# Designing a minibinder for a DUF523 domain protein

The target, a DUF523 domain-containing protein from Bacillota: MYLVSACLLSENCKYSGGNNECRWVKDFLKDKDYLPVCPEALGGLPTPRPPAELINGRAIDKNGKDVTENFIIGAEKTLQEAKKKAEELGQTLELAILKANSPSCGSGRIYDGTFTGKRINGDGIFAELLKKHDIPVITEEDEIKIKG

The starting binder, a helical protein of 93 residues: MTEKQQERRMKLKARPEVRKVMEEISEEYLGQLPPSKREDIKDLMMTMIIFGEDNYEGIFEENGVDSEKAEEFYEKMKEKLEEYLEEFEKKEQ

The site consisted mostly of target loops: Lys14 to Asn20, the proline-rich stretch from Pro48 to Pro51, Lys62 and Asn63, and the region from Tyr111 to Arg119, with Lys99 and Glu140 also contributing. The binder's helix 3 supplied most of the starting contacts, helped by helices 1 and 4. All structures and effects on binding described here were computed, and none has been tested experimentally.

## The proline loop and the target's lysines

Design 1 changed the starting binder's Gln6 to Ser, Ala14 to Glu and Met48 to Thr. Predicted binding was essentially unchanged. Ser6 hydrogen-bonded to target Asn63, and Glu14 rested on target Pro48 as the alanine had, while Thr48 lost the methionine's contact with target Thr116. Gain and loss may have cancelled, and the starting binder remained the running best.

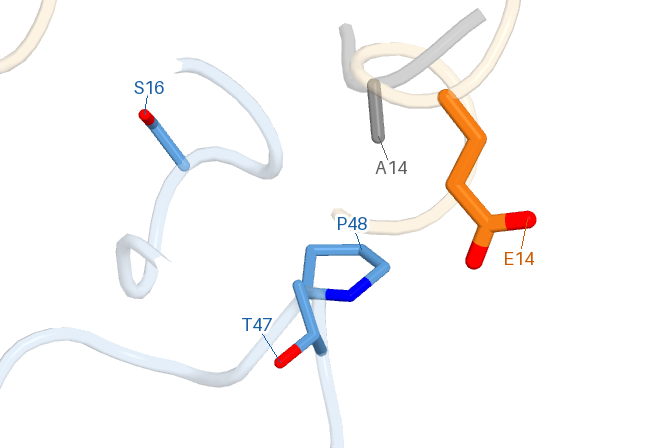
Ala14 to Glu near target Ser16, Thr47 and Pro48, with the old side chain in gray, the new one in orange and target residues in blue. Throughout, dashed lines are the polar contacts of just the one model drawn; some don't hold up in repeat predictions, and the text doesn't count them.

Design 2 combined Glu39 to Lys, Asp40 to Gln and Thr47 to Met, and was a far poorer predicted binder. It could not be placed reliably on the target, so only the old contacts offered clues. Asp40 had formed salt bridges with target Lys14 and Lys99, and Thr47 had fitted against target Pro51 and Lys62. Removing acids and adding a lysine plausibly mismatched this positive patch, although the longer methionine could also have interfered.

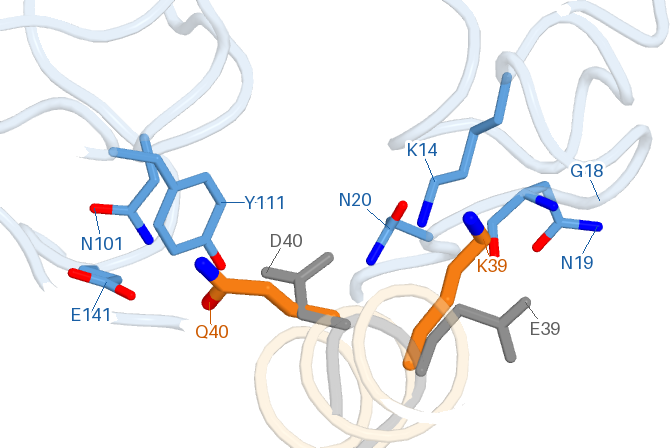
Asp40 to Gln and Glu39 to Lys, overlaid on the earlier pose near target Lys14, Asn19, Asn20 and Tyr111.

With Lys13 to Gln and Phe51 to Tyr, design 3 came out far ahead in the prediction and became the running best. Lys13 had only grazed target Tyr15, whereas Gln13 hydrogen-bonded to the backbone of target Ser16. Tyr51 kept the ring against target Lys62 and added packing and a hydrogen bond with target Asn63. The binder's Met10 also settled onto target Pro48, and its Arg19 engaged target Ser16 and Gly18. Both mutations appeared to supply well-placed polar groups, but their contributions could not be separated.

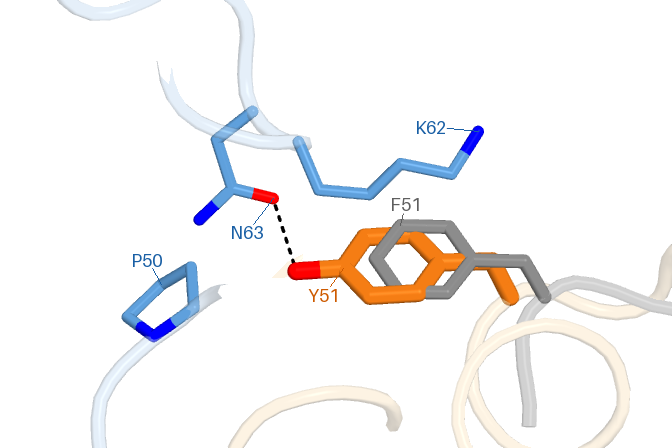
Phe51 to Tyr beside target Pro50, Lys62 and Asn63.

## Around target Tyr111, Thr116 and Glu140

Design 4 added Gln6 to Ile, Lys37 to Asp and Gly58 to Ala. Predicted binding was stronger, and all three mutations were carried forward. Ile6 made no lasting contact, but Ala58 gained packing on target Thr116. Binder Ser36 shifted from target Asn20 toward Lys99 and Glu140, and binder Asp40 hydrogen-bonded to target Tyr111. Position 37 did not readily explain the gain: Asp removed a repulsion with target Arg119, but turned a salt bridge with target Glu141 into another repulsion.

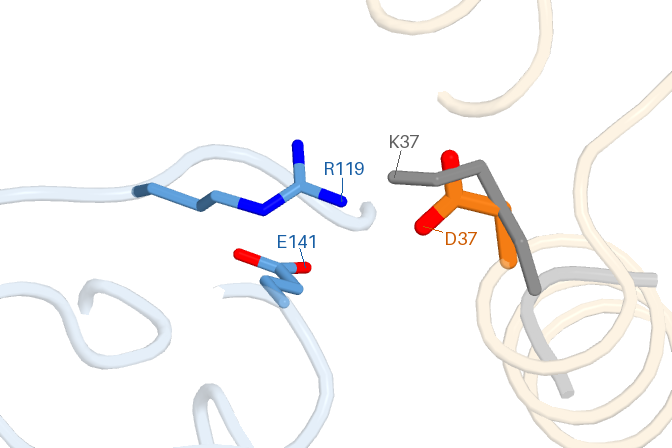
Lys37 to Asp near target Arg119 and Glu141.

Design 5 introduced Lys11 to Gln, Ser36 to Asn, Leu44 to Gln and Phe88 to Ala, which together were predicted to improve binding. Gln11 packed on target Pro48, which the lysine had only brushed. Gln44 exchanged the leucine's contact with target Phe115 for a hydrogen bond to target Tyr111, while binder Asp40 lost its bond to that tyrosine. Asn36 stayed against target Glu140 without the serine's hydrogen bonds, and position 88 lay outside the interface. The new contacts may have outweighed the losses. This became the running best, with all four mutations retained.

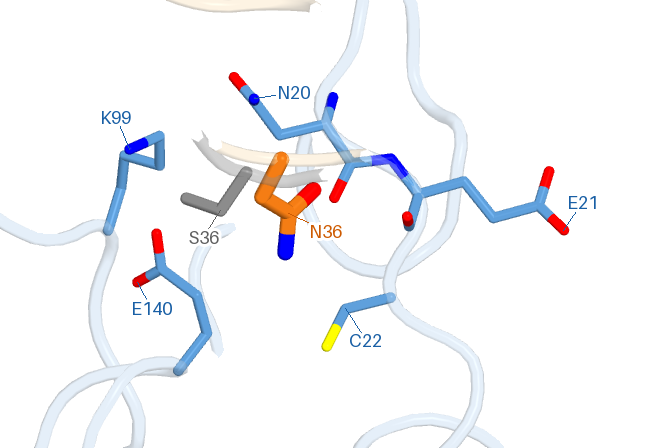
Ser36 to Asn among target Asn20, Glu21, Cys22, Lys99 and Glu140.

## Helix 1 and its neighbors across the interface

Design 6 carried Gln11 to Glu, Ala14 to Gly, Glu62 to Asp and Asn63 to Val, and its predicted binding was weaker. Binder positions 11 and 14 both gave up their packing on target Pro48. The shorter Asp62 no longer reached target Gly117 and Lys118, and Val63 lost a marginal contact with target Arg119. A new salt bridge from binder Glu61 to target Lys118 apparently could not offset the reduced packing.

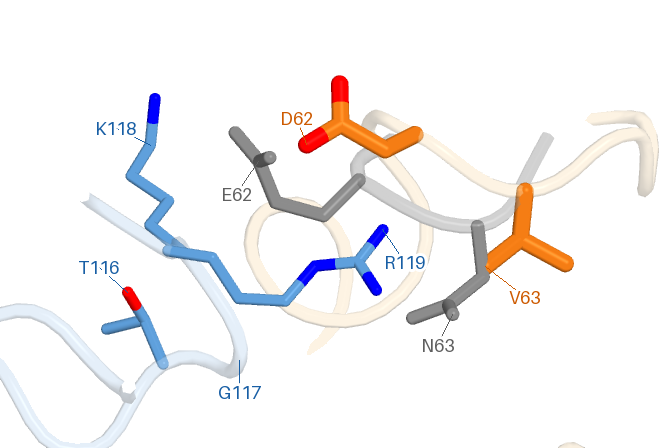
Glu62 to Asp and Asn63 to Val opposite target Thr116, Gly117, Lys118 and Arg119.

Gln11 to His, Ala14 to Arg, Tyr51 to Ala and Asn63 to Met left design 7 far behind in the prediction, with no dependable binding orientation. Alanine at 51 removed the ring that had lain against target Lys62 and Asn63, and both residues changed in helix 1 had packed on target Pro48. Losing the ring was a plausible cause, but the mutations were not separated.

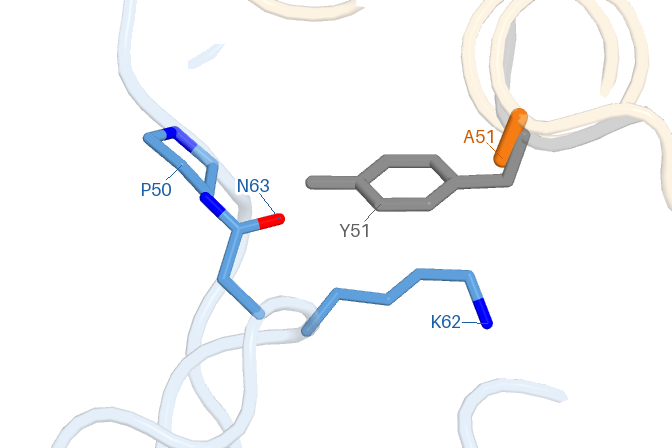
Tyr51 to Ala, superimposed on the earlier pose beside target Pro50, Lys62 and Asn63.

In design 8, Ala14 to Gln, Arg19 to Thr and Asp43 to Phe were predicted to impair binding severely. Again the modeled placement was uncertain. Asp43 had paired with target Lys14 and hydrogen-bonded to target Ser16, and a bulky, nonpolar phenylalanine side chain could do neither. Arg19 had also held the Ser16 loop, so its replacement, or the larger residue facing target Pro48, may have added to the loss.

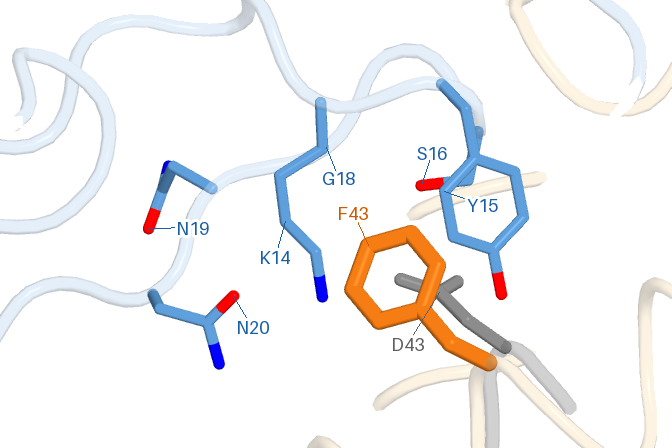
Asp43 to Phe, placed on the earlier pose near target Lys14, Tyr15, Ser16 and Asn20.

## The target's Thr116 and Ser16 loops

Design 9 changed Met46 to Leu, Ile59 to Leu and Glu89 to Ile, with no clear effect on predicted binding. Positions 46 and 89 made no persistent target contacts. Leu59 only skimmed target Thr116 and Gly117, and binder Ala58 lost its packing on Thr116, suggesting some tolerance of a looser fit there.

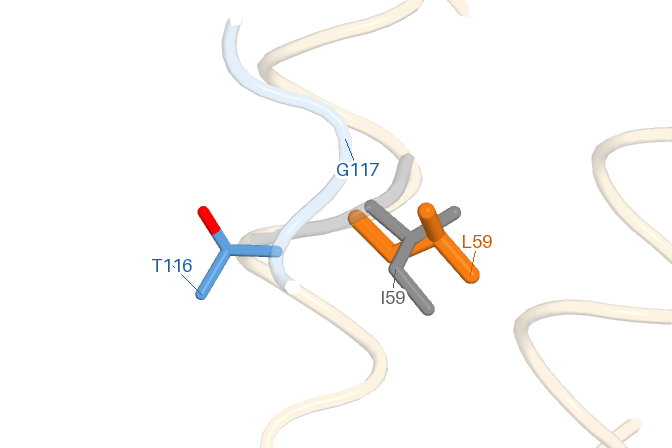
Ile59 to Leu next to target Thr116 and Gly117.

Arg15 to Lys, Val21 to Ala and Ile59 to Leu made design 10 about as good a predicted binder as the running best. Positions 15 and 21 did not engage the target, and packing on target Thr116 loosened again. Hydrogen bonds appeared from the backbone of binder Asn36 to target Asn20 and from binder Asn63 to target Arg119, without a net benefit.

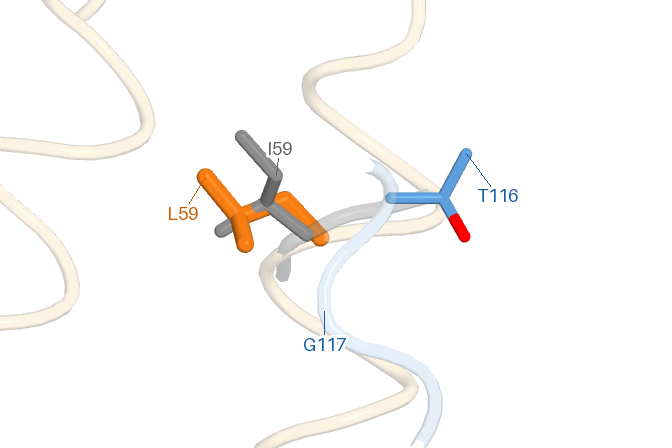
Ile59 to Leu facing target Thr116 and Gly117.

Design 11 combined Met10 to Phe, Arg19 to His, Asp40 to Met and Asn63 to Glu. Predicted binding was much weaker. Phe10 shifted along the target's proline loop to Pro50 and Pro51, His19 still hydrogen-bonded to the target's Ser16 loop, and Glu63 gained a salt bridge with target Arg119. Met40, however, traded the aspartate's bonds to target Lys14, Lys99 and Asn20 for packing on Tyr111, and binder Asp43 lost hold of target Ser16. Disruption of this polar center seemed the likeliest cause, even though binder Glu39 now paired with target Lys14.

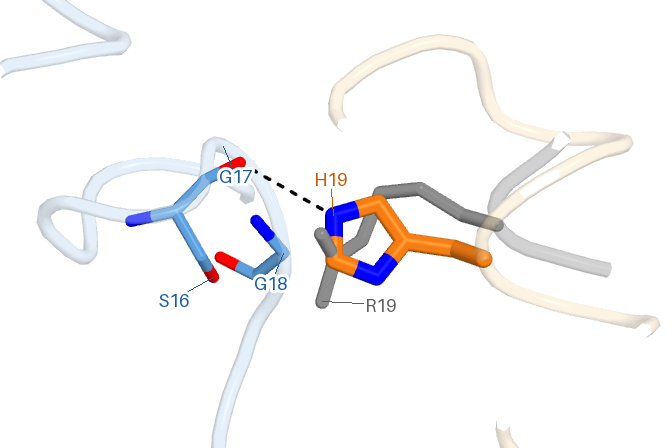
Arg19 to His beside target Ser16, Gly17 and Gly18.

Design 12, with Ile59 to Leu and Ala70 to Gly, came out level in the prediction. Residue 59 formed a backbone-to-backbone hydrogen bond with target Thr116, in place of the packing by binder Ile59 and Ala58. Position 70 was away from the interface. The running best stayed the same.

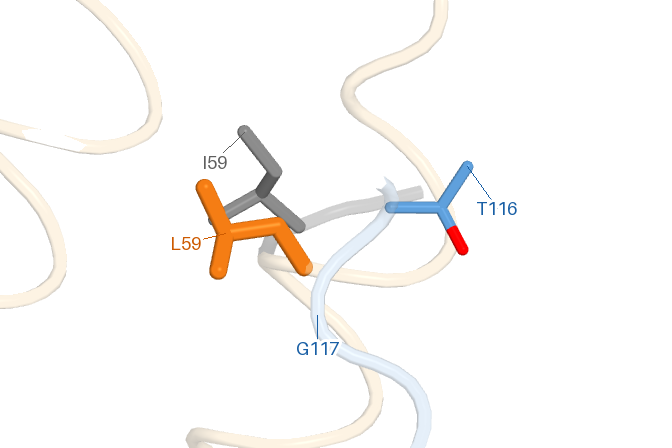
Ile59 to Leu alongside target Thr116 and Gly117.

Design 13 brought Gln13 to Arg, Glu39 to Ala, Glu53 to Asp and Asn55 to Gln, and predicted binding hardly moved. Arg13 packed on target Ser16 instead of hydrogen-bonding to it, Asp53 preserved the salt bridge with target Lys62, and Gln55 reached target Thr116. Ala39, like the glutamate, lay only loosely against the target, so this acid appeared dispensable.

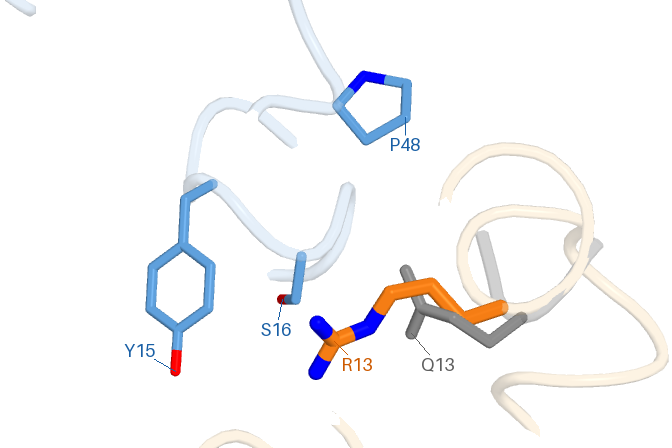
Gln13 to Arg near target Tyr15, Ser16 and Pro48.

## Helix 3 and the surrounding contacts

Glu39 to Asp and Asp43 to Gly made design 14 a much poorer predicted binder. Asp39 hydrogen-bonded to target Asn20, and the backbone of Gly43 to target Tyr15, but Asp43's links to target Lys14 and Ser16 were gone. The loss spread: binder Asp40 released target Lys14, and binder Arg19 lost its hydrogen bonds to target Ser16. This suggested that Asp43 helped organize its neighbors.

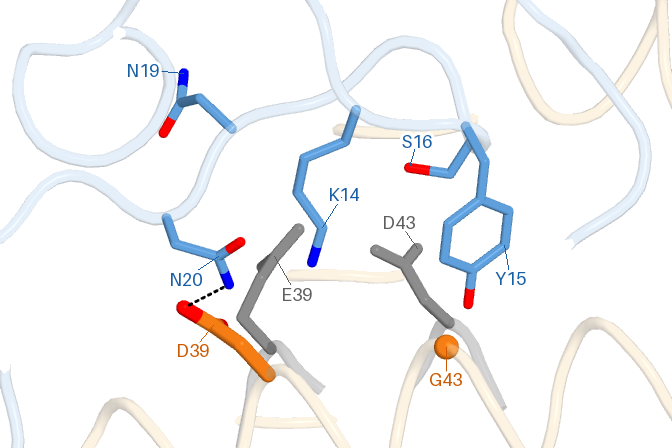
Asp43 to Gly and Glu39 to Asp near target Lys14, Tyr15, Ser16, Asn19 and Asn20.

Design 15 paired Tyr51 to Trp with Ile59 to Leu, leaving predicted binding about the same. The larger ring kept the tyrosine's interactions with target Lys62 and Asn63 and extended onto Pro50 and Pro51. Leu59 again sat loosely, while binder Arg19 and Asp40 lost hydrogen bonds to target Ser16 and Asn20, respectively. There seemed to be room for tryptophan, but no net reward.

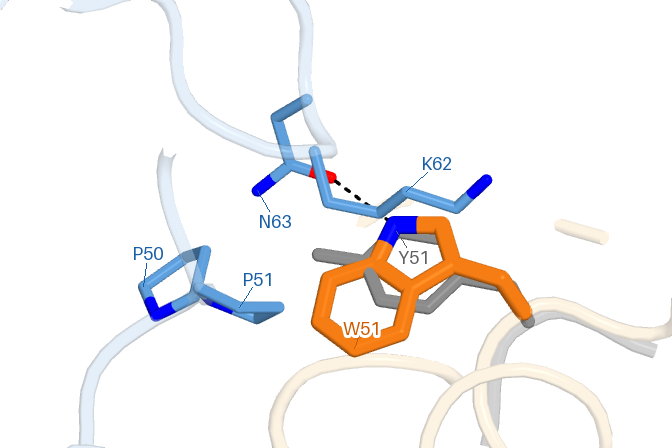
Tyr51 to Trp among target Pro50, Pro51, Lys62 and Asn63.

Design 16 changed Gln13 to Thr, Glu39 to Ser, Asp43 to Gln and Ile59 to Leu, and fell well behind in the prediction. Thr13 lost the hydrogen bond to target Ser16, Ser39 gained one to target Asn20, and Leu59 packed on target Thr116. Gln43 still hydrogen-bonded to target Ser16, but neither it nor binder Asp40 formed a salt bridge with target Lys14. The parallel with design 14 suggested that position 43 needed its charge as well as its polarity.

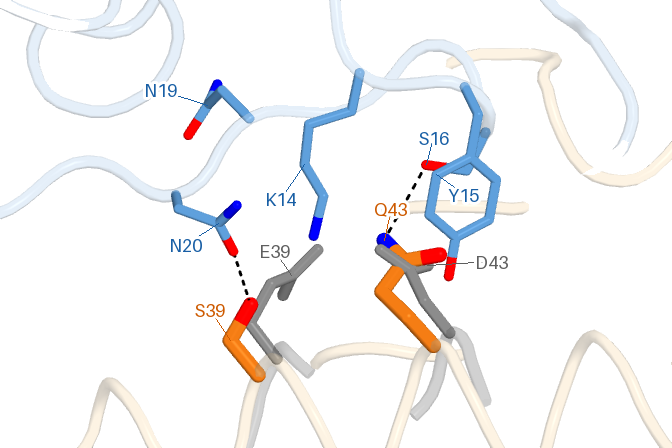
Asp43 to Gln and Glu39 to Ser beside target Lys14, Tyr15, Ser16, Asn19 and Asn20.

For design 17, Arg19 to Asn, Glu39 to Thr and Ile59 to Thr produced no appreciable change in predicted binding. Asn19 gave up all the arginine's contacts with the target's Ser16 loop, and both threonines touched the target only lightly. Arg19 thus appeared replaceable, which pointed further toward the aspartate mutations as the trouble in designs 8 and 11.

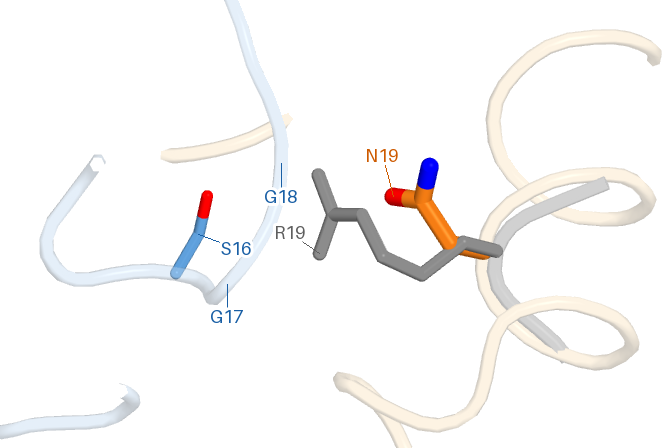
Arg19 to Asn opposite target Ser16, Gly17 and Gly18.

Design 18 introduced Ala14 to Trp and Asn36 to His, which were predicted to impair binding. Trp14 spread across target Ser16, Pro48 and Arg49, but binder Met10 and Gln11 lost their packing on Pro48, so the large ring may have displaced useful neighbors. His36 reached target Glu141 as well as Glu140, and binder Asp40 moved unfavorably close to Glu141.

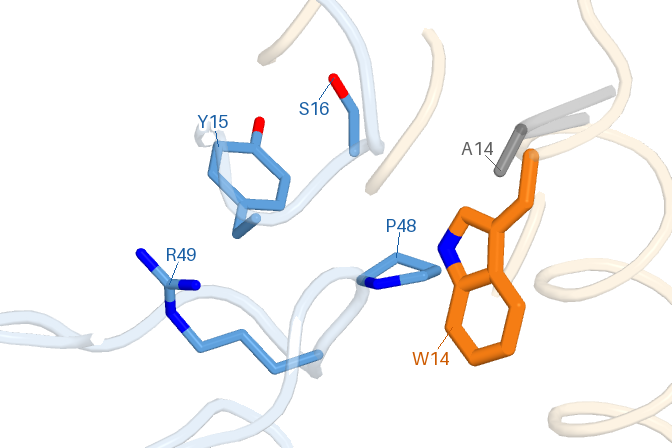
Ala14 to Trp near target Tyr15, Ser16, Pro48 and Arg49.

## What this target wants from a binder

Design 5 was the best overall, a far better predicted binder than the start, with a confidently modeled interface. It accumulated the mutations of designs 3, 4 and 5.

Its sequence: MTEKQIERRMQLQARPEVRKVMEEISEEYLGQLPPNDREDIKDQMMTMIIYGEDNYEAIFEENGVDSEKAEEFYEKMKEKLEEYLEEAEKKEQ

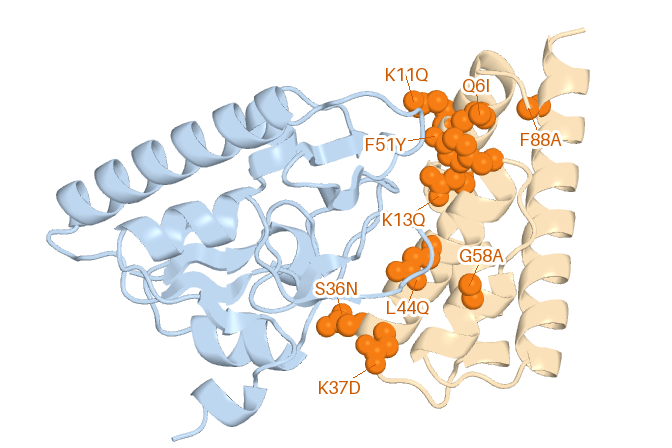
The final complex, with the target in pale blue, the binder in pale orange and side chains that differ from the start as orange spheres.

The predictions favored aspartates at binder positions 40 and 43, facing target Lys14, Lys99 and Ser16. Every design that replaced either had much weaker predicted binding, although each carried other mutations too. At binder position 51 they favored an aromatic ring able to hydrogen-bond to target Asn63, either Tyr or Trp. Nearby, Thr47 packed on target Pro51, and Glu or Asp at 53 paired with target Lys62.

In helix 1, the favored arrangement was Met10, Gln11 and Ala14 packed around target Pro48, with Gln13 reaching the target's Ser16 backbone. Further support came from binder Gln44 against target Tyr111, and from Ala58, Ile59 and Glu62 along the target's Thr116 to Lys118 loop. Binder positions 13, 19, 39 and 59 tolerated some substitution.

The predictions argued against neutralizing the central aspartates, removing the ring at 51, or loosening the packing on target Pro48, whether with glycine or a bulky ring at binder position 14. Extra contacts at the edges did not rescue designs that had lost the central salt bridges.